# Designing a nanobody against a Bacillaceae helix-turn-helix protein

The target is a helix-turn-helix protein from Bacillaceae, or possibly one domain of it.

Target sequence: MEEKLVFKKSFGKCLRQKRTESKLTLQQLGLKADLDDNYIGKIERGQKIPSVYIFTKLSESLDLNLQYFLHEVKEEMESELSSKKWQRLH

Starting nanobody, numbered sequentially rather than by an antibody scheme: QVQLVESGGGMVQPGGSLRLSCAASGFTFIEYVMSWVRRAPGKGPEWVSTISRKLGLTNYADSVKGRFTISRDNAKNTLYLQMNSLKPEDTALYYCAASNVKTQEDHWGQGTQVTVSS

A model of the two together, with the target as the first chain:
Amino acid sequence: MEEKLVFKKSFGKCLRQKRTESKLTLQQLGLKADLDDNYIGKIERGQKIPSVYIFTKLSESLDLNLQYFLHEVKEEMESELSSKKWQRLH
Amino acid sequence: QVQLVESGGGMVQPGGSLRLSCAASGFTFIEYVMSWVRRAPGKGPEWVSTISRKLGLTNYADSVKGRFTISRDNAKNTLYLQMNSLKPEDTALYYCAASNVKTQEDHWGQGTQVTVSS
Repeated sequence: MEEKLVFKKSFGKCLRQKRTESKLTLQQLGLKADLDDNYIGKIERGQKIPSVYIFTKLSESLDLNLQYFLHEVKEEMESELSSKKWQRLH
Repeated sequence: QVQLVESGGGMVQPGGSLRLSCAASGFTFIEYVMSWVRRAPGKGPEWVSTISRKLGLTNYADSVKGRFTISRDNAKNTLYLQMNSLKPEDTALYYCAASNVKTQEDHWGQGTQVTVSS
């Protein structure tokens, strides 16, 4: 599996988790961050990777530390790789 | 000596609950991604759930989402699986698995039997 695909999925999952923990809808986050809610949705589904600028706006809106969030993404990537290993057992 | 020892299995009726535990020793638990894998009678292994090392980020197979909750206590070197709303198709031998992505070391337990029948 391509590493970039795993990163996109993991990034999106972590972002969605932070948004739902903040009790914000995609529309509410879009308004708060001055971003298109459809675009945020694509990021959460692993279809897009935001620029550093866009990620900064999302991080401010969700009150996230950038470095800490990316550490979470790395941990999720480890979990994704491990789960795929076990899914191949038959 | 590396050990993973599962416990908490047993017989329950459909709709019941069980909590599995996996006690780990002989390795640095917090450095391992932990998973539950199950093997139903006459079938190959099926991945159930995975939890990240420190942050506790979780993933679940579609068949168990909303019913099972994986957790870990890094201070006690223990992995858990809370199983609710159990179904006959959840009947299996449940294994604890540990994986270190950097070293590619994997460890397995011996399994604990879960049987769901009326």

Every binding verdict here comes from predicted structures, so contacts and outcomes alike are computed, not measured.

Candidate 1. In the binder's CDR3 loop, S99 hydrogen-bonds to target K85, and V101 rests against target E78. How does S99→G with V101→I fare against the starting design? Prediction: it fares worse, and the start remains the incumbent. No reliable complex emerges. Glycine cannot keep serine's side-chain bond, but either swap could be responsible.

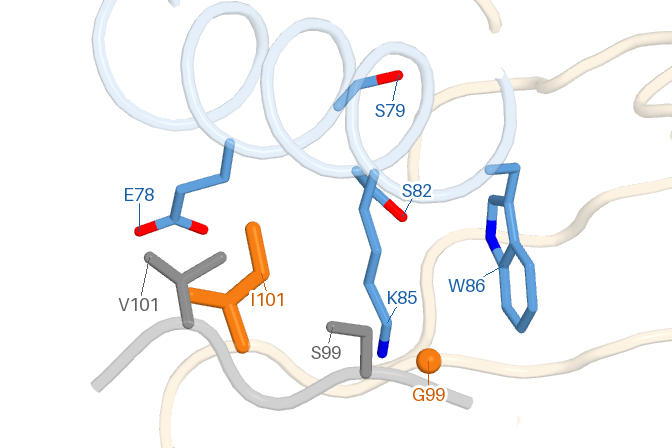
S99→G and V101→I near target E78 and K85, with old side chains gray, new ones orange and target residues blue. Each close-up shows one of several predicted models, with close polar atoms joined by dashes; the text goes by what most predictions agree on, which may be fewer bonds.

Candidate 2. Binder D106, in CDR3, forms a salt bridge with target K85 and touches target W86. Does D106→E hurt binding? Prediction: yes, binding suffers. The new contacts are uncertain. Since the charge is unchanged, glutamate's extra length may be the problem.

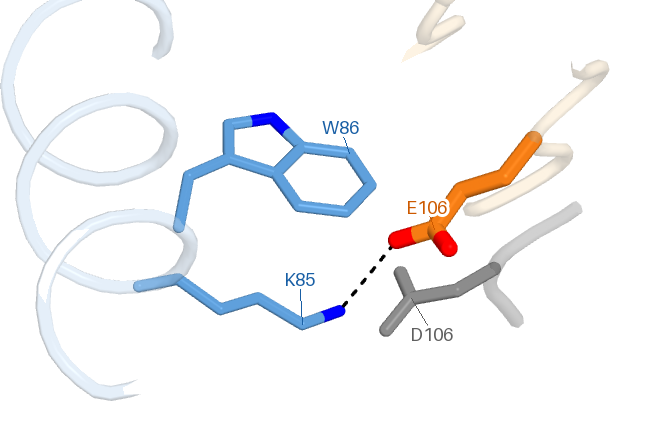
D106→E beside target K85 and W86.

Candidate 3. Binder V33, in CDR1, lies against target E78 and S82, while S99 bonds to target K85. Is it fair to claim that V33→T with S99→W makes a better binder? Prediction: yes, it binds better and becomes the incumbent. T33 keeps valine's contacts and adds a hydrogen bond to target S82, while W99 spreads over target L81, S82 and K85. The hydroxyl, the broad ring or both may help.

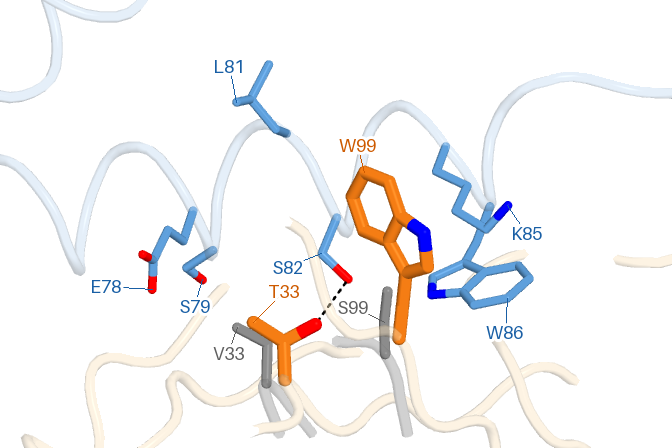
V33→T and S99→W with target E78, L81, S82 and K85.

Candidate 4. Binder S35, in CDR1, hydrogen-bonds to target W86. What's the verdict on S35→H? Prediction: unfavorable, with much weaker binding. The binder cannot be placed with confidence. A histidine ring may be too bulky beside the target's tryptophan.

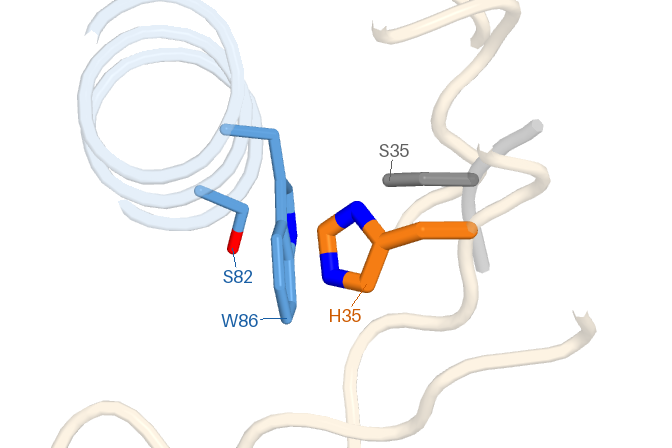
S35→H beside target S82 and W86.

Candidate 5. In the binder's CDR2, S52 touches and hydrogen-bonds to target E75, while T58 only grazes target K13. Do S52→Q and T58→E strengthen binding? Prediction: no, binding gets far weaker. The bound arrangement is unclear. Glutamine may overshoot serine's short bond, though the added negative charge could also matter.

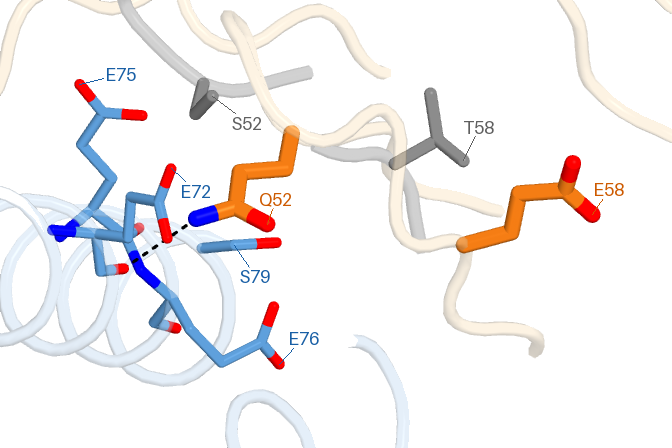
S52→Q and T58→E near target E75, E76 and S79.

Candidate 6. Binder V101 contacts only E78 on the target. Would you expect V101→Y to destabilise the complex? Prediction: no, the complex is likely stabilised, and the swap is kept. Tyrosine reaches target E3, M77, E78 and L81 and hydrogen-bonds to E3. Its ring probably covers surface that valine leaves open.

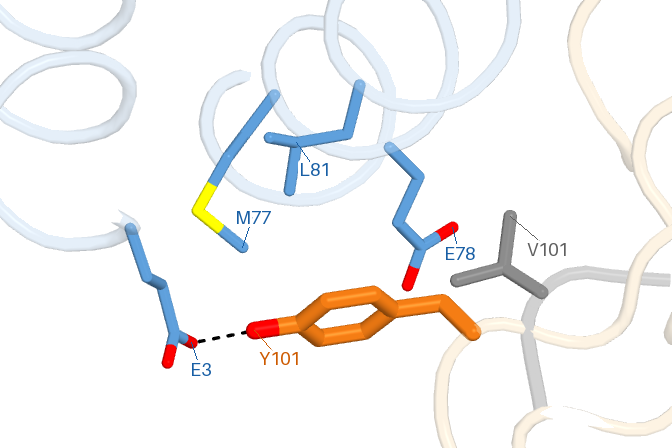
V101→Y among target E3, M77, E78 and L81.

Candidate 7. Binder W99 covers target L81, S82 and K85. How does W99→M compare with the incumbent? Prediction: it fares far worse. There is no trustworthy structure to inspect, but a slim, flexible methionine plausibly covers this stretch of helix less well than tryptophan.

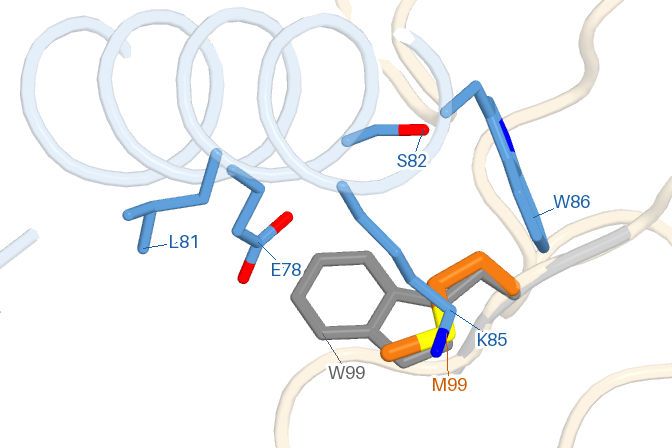
W99→M laid onto the earlier design's pose, with target L81, S82, K85 and W86.

Candidate 8. Binder L57, in CDR2, leans on target E75 and E76. Before it goes on an order sheet, does L57→R hurt binding? Prediction: no, it helps, and it joins the incumbent. Arginine retains both contacts, adding a salt bridge to target E76 and a hydrogen bond to target Q17. A long, positively tipped side chain seems to suit this acidic patch.

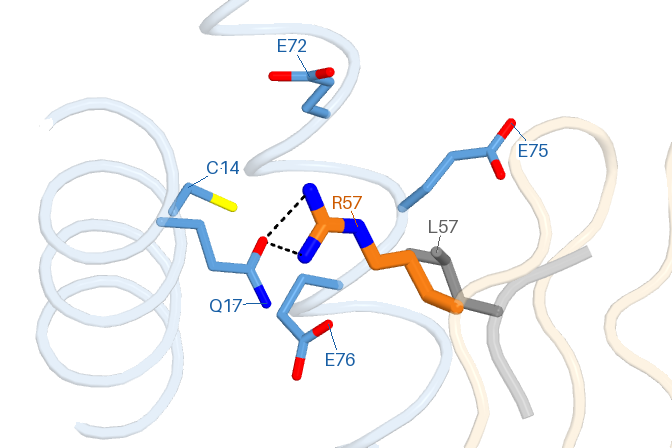
L57→R with target Q17, E75 and E76.

Candidate 9. Binder S35 now hydrogen-bonds to target S82 and W86, and R53, in CDR2, forms a salt bridge with target E78. Would you agree that S35→H with R53→H makes a better binder? Prediction: no, it binds far worse. The contacts cannot be read reliably. S35→H is already damaging alone, so the cost of R53→H is unknown.

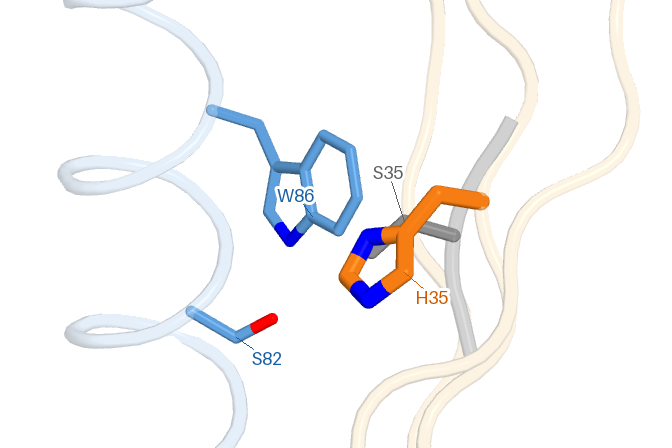
The S35→H swap of this pair, near target S82 and W86.

Candidate 10. Binder K54, in CDR2, makes a backbone hydrogen bond with target E75. What's the verdict on K54→R? Prediction: indifferent, so the incumbent stays. The bond persists, although binder W99 loses a contact with target W86. A backbone interaction probably cares little which basic side chain is attached.

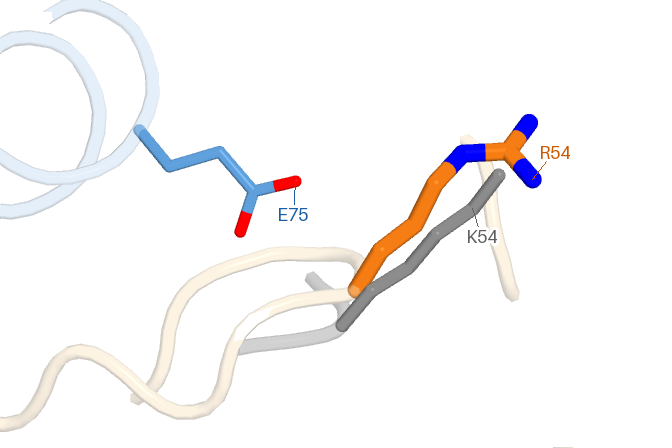
K54→R beside target E75.

Candidate 11. Binder D106 pairs its charge with target K85 and sits against target W86. Does D106→L strengthen binding? Prediction: no, binding gets weaker. Leucine touches both residues, and target W86 gains contact with binder S35 while losing it with binder W99. The missing salt bridge is the likely cost.

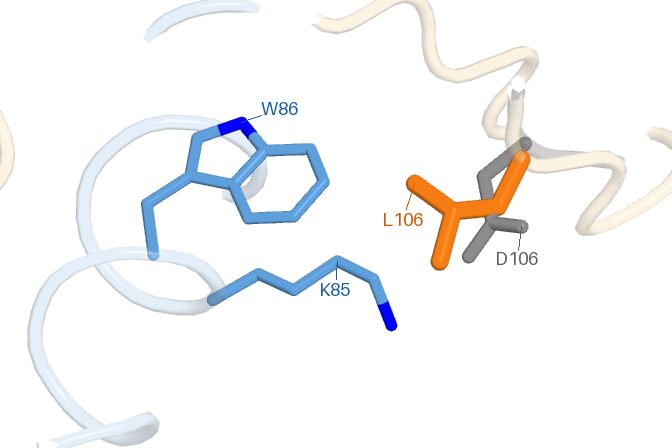
D106→L with target K85 and W86.

Candidate 12. In the incumbent, Y101 hydrogen-bonds to target E3 and lies on target E78 and L81. Would Y101→F destabilise the complex? Prediction: no, stability likely stays about the same, and tyrosine is retained. Phenylalanine contacts target E3, M77, E78 and L81, while binder W99 parts from target W86. The ring appears to matter more than the hydroxyl.

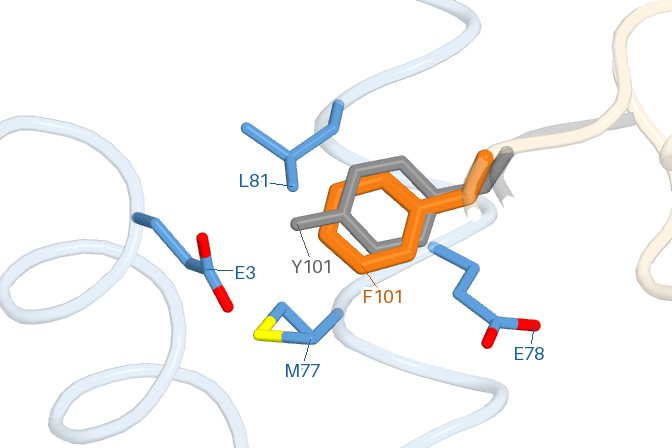
Y101→F among target E3, M77, E78 and L81.

Candidate 13. Binder K54 has its backbone bond with target E75, and W99 spans target L81, S82, K85 and W86. How does K54→R with W99→M fare? Prediction: far worse than the incumbent. R54 keeps the bond, but M99 reaches only target K85 and W86, and binder S35 loses its bond to target S82. Given each swap's result alone, methionine is the likely cause.

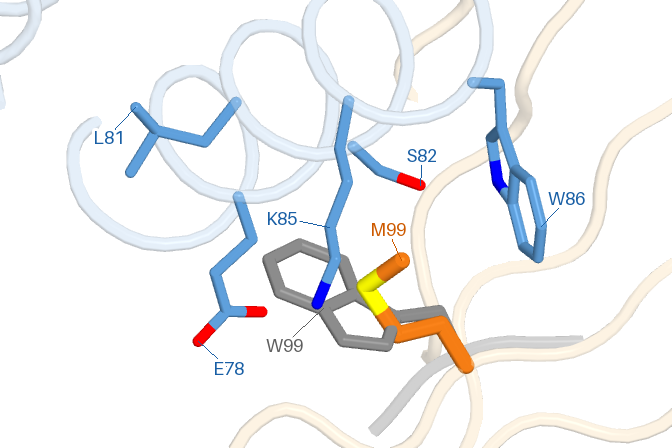
The W99→M swap of this pair, near target L81, S82, K85 and W86.

Candidate 14. Binder W99 lies along the target helix at L81, S82, K85 and W86. Does W99→L hurt binding? Prediction: yes, binding suffers badly. Leucine keeps all but the L81 contact. Binder S35 also loses its bond to target S82, and binder Y101 its bond to target E3 and contact with target E78. Hydrophobicity alone seems insufficient, and the large ring may support its neighbours.

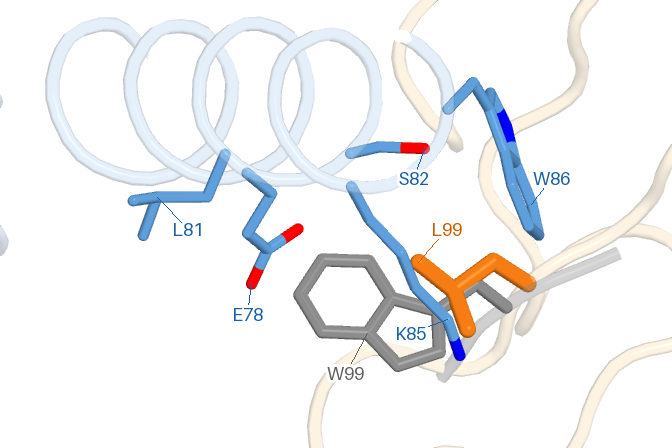
W99→L with target L81, S82, K85 and W86.

Candidate 15. Binder R53 forms a salt bridge with target E78, while T58 just brushes target S79. Can we claim that R53→E with T58→N improves on the incumbent? Prediction: yes, it binds better, and both swaps carry forward. N58 still only brushes S79, and E53 sits near the like charges of target E75 and E78. Binder Y101 gains packing against target E3 and M77, while binder W99 loses target W86. The contacts at the swapped positions do not explain the gain.

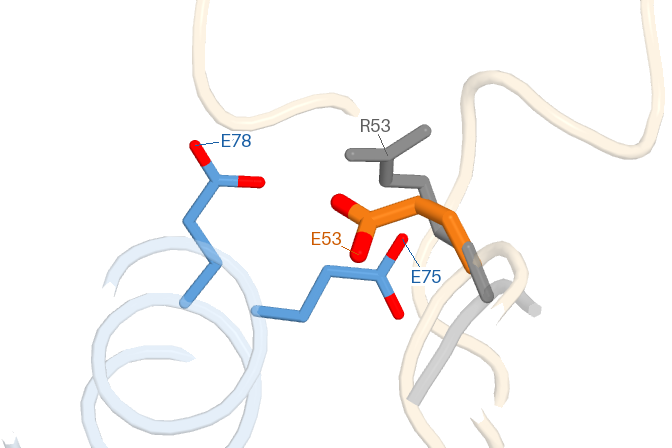
R53→E near target E75 and E78.

Candidate 16. Binder N59, in CDR2, hydrogen-bonds to target E80, and A97, in CDR3, touches target W86. What's the verdict on N59→K with A97→M? Prediction: no real change, so neither is kept. K59 forms salt bridges with target E76 and E80 and touches target S79, but approaches the target's positive K13. M97 keeps the W86 contact, and binder S35 now packs there too. Attraction and repulsion may cancel.

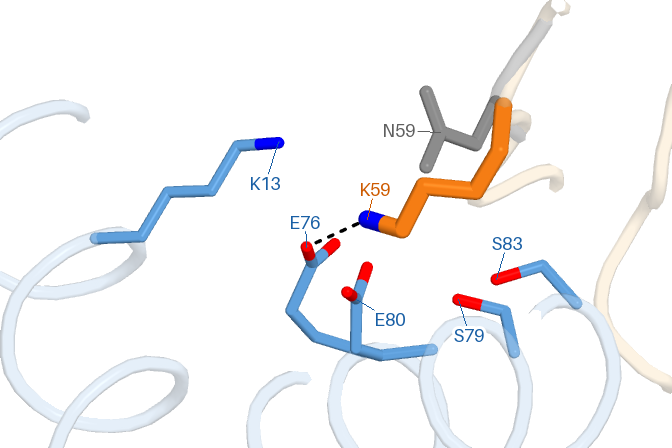
N59→K among target K13, E76, S79 and E80.

Candidate 17. The incumbent still has N59 bonded to target E80. Does N59→Y strengthen binding? Prediction: no, binding gets much weaker. The modelled complex is too uncertain to interpret, though a rigid ring may fit poorly at this polar site, where flexible lysine seems tolerated.

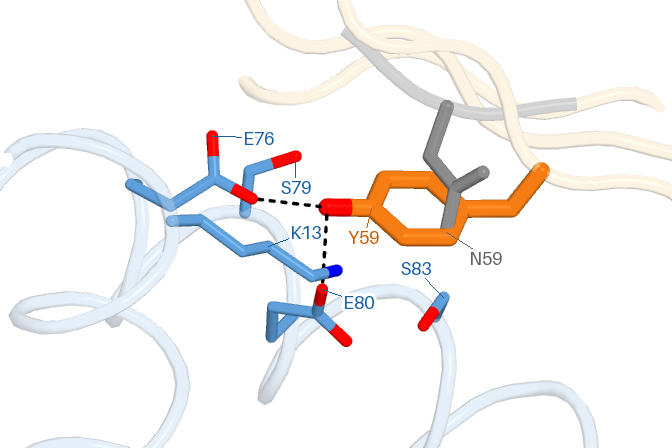
N59→Y near target K13, E76, E80 and S83.

Candidate 18. Binder E53 sits near target E75 and E78, and W99 covers target L81, S82 and K85. Would you expect E53→N with W99→T to destabilise the complex? Prediction: yes, likely severely. N53 only skims target E75, and T99 scarcely reaches target S82, K85 and W86. Binder T33 loses its hold on target E78 and S82, though binder R57 gains target E72. Earlier candidates point to the lost tryptophan, but this pair cannot isolate it.

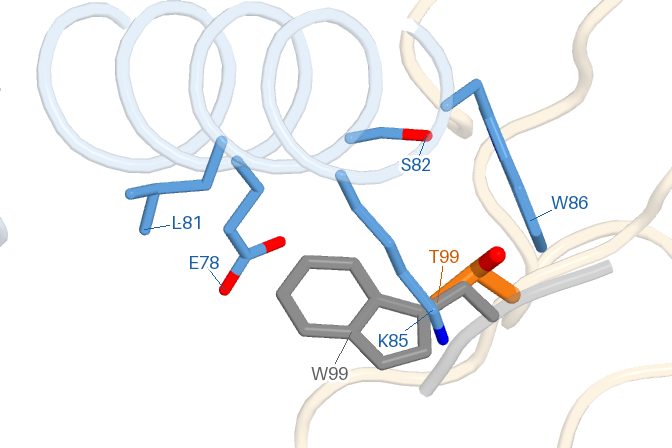
W99→T with target L81, S82, K85 and W86.

Candidate 19. Binder Y101 nestles against target E3, M77, E78 and L81, hydrogen-bonding to E3. How does Y101→N fare against the incumbent? Prediction: it fares far worse. No dependable binding arrangement appears. Asparagine can form hydrogen bonds but probably cannot replace the ring's surface.

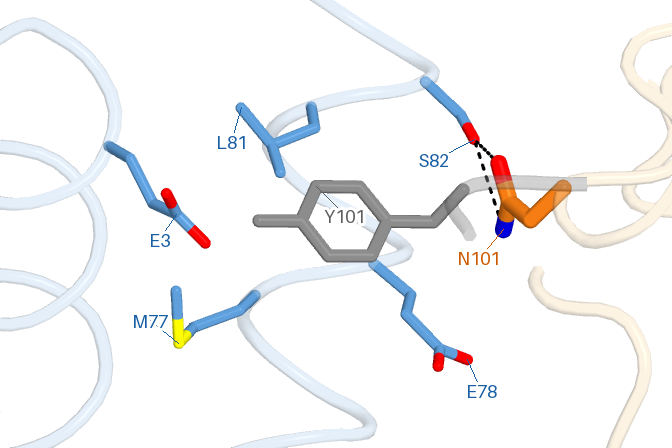
Y101→N among target E3, M77, E78 and L81.

The best design overall is candidate 15, carrying V33→T, R53→E, L57→R, T58→N, S99→W and V101→Y. It is predicted to bind far better than the start, and its interface is modelled with confidence.

Final sequence: QVQLVESGGGMVQPGGSLRLSCAASGFTFIEYTMSWVRRAPGKGPEWVSTISEKLGRNNYADSVKGRFTISRDNAKNTLYLQMNSLKPEDTALYYCAAWNYKTQEDHWGQGTQVTVSS

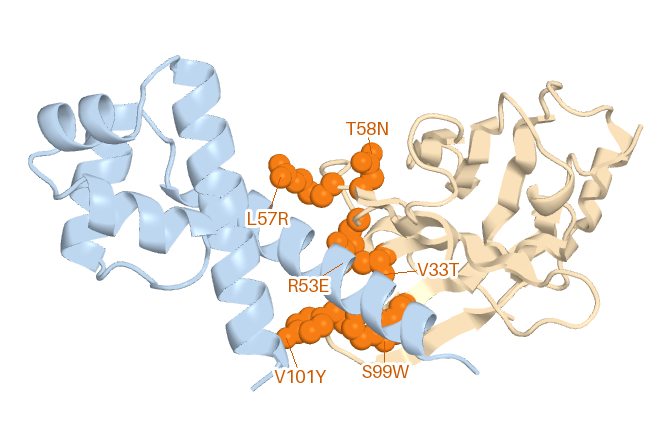
The final complex, with the target pale blue, the binder pale orange and side chains that differ from the start as orange spheres.

What does this target want? The predictions favor a binder that covers its C-terminal helix with large aromatics: tryptophan at binder position 99, over target L81, S82 and K85, and tyrosine or phenylalanine at 101, against target M77, E78 and L81. Binder V37, W47, A97 and W108 surround target W86, although the three framework residues among them are never varied.

Among polar contacts, the predictions favor arginine at 57 for target E76 and Q17, aspartate at 106 for target K85, a small serine at 35 for target S82 and W86, and asparagine at 59 for target E80. Binder T33, S52, E53 and N58 also belong to the favored design, but their evidence comes only from paired swaps.

The changes to avoid, on these predictions, are shrinking 99, removing the ring at 101, putting histidine at 35 or tyrosine at 59, and replacing the aspartate at 106 with a longer or uncharged side chain.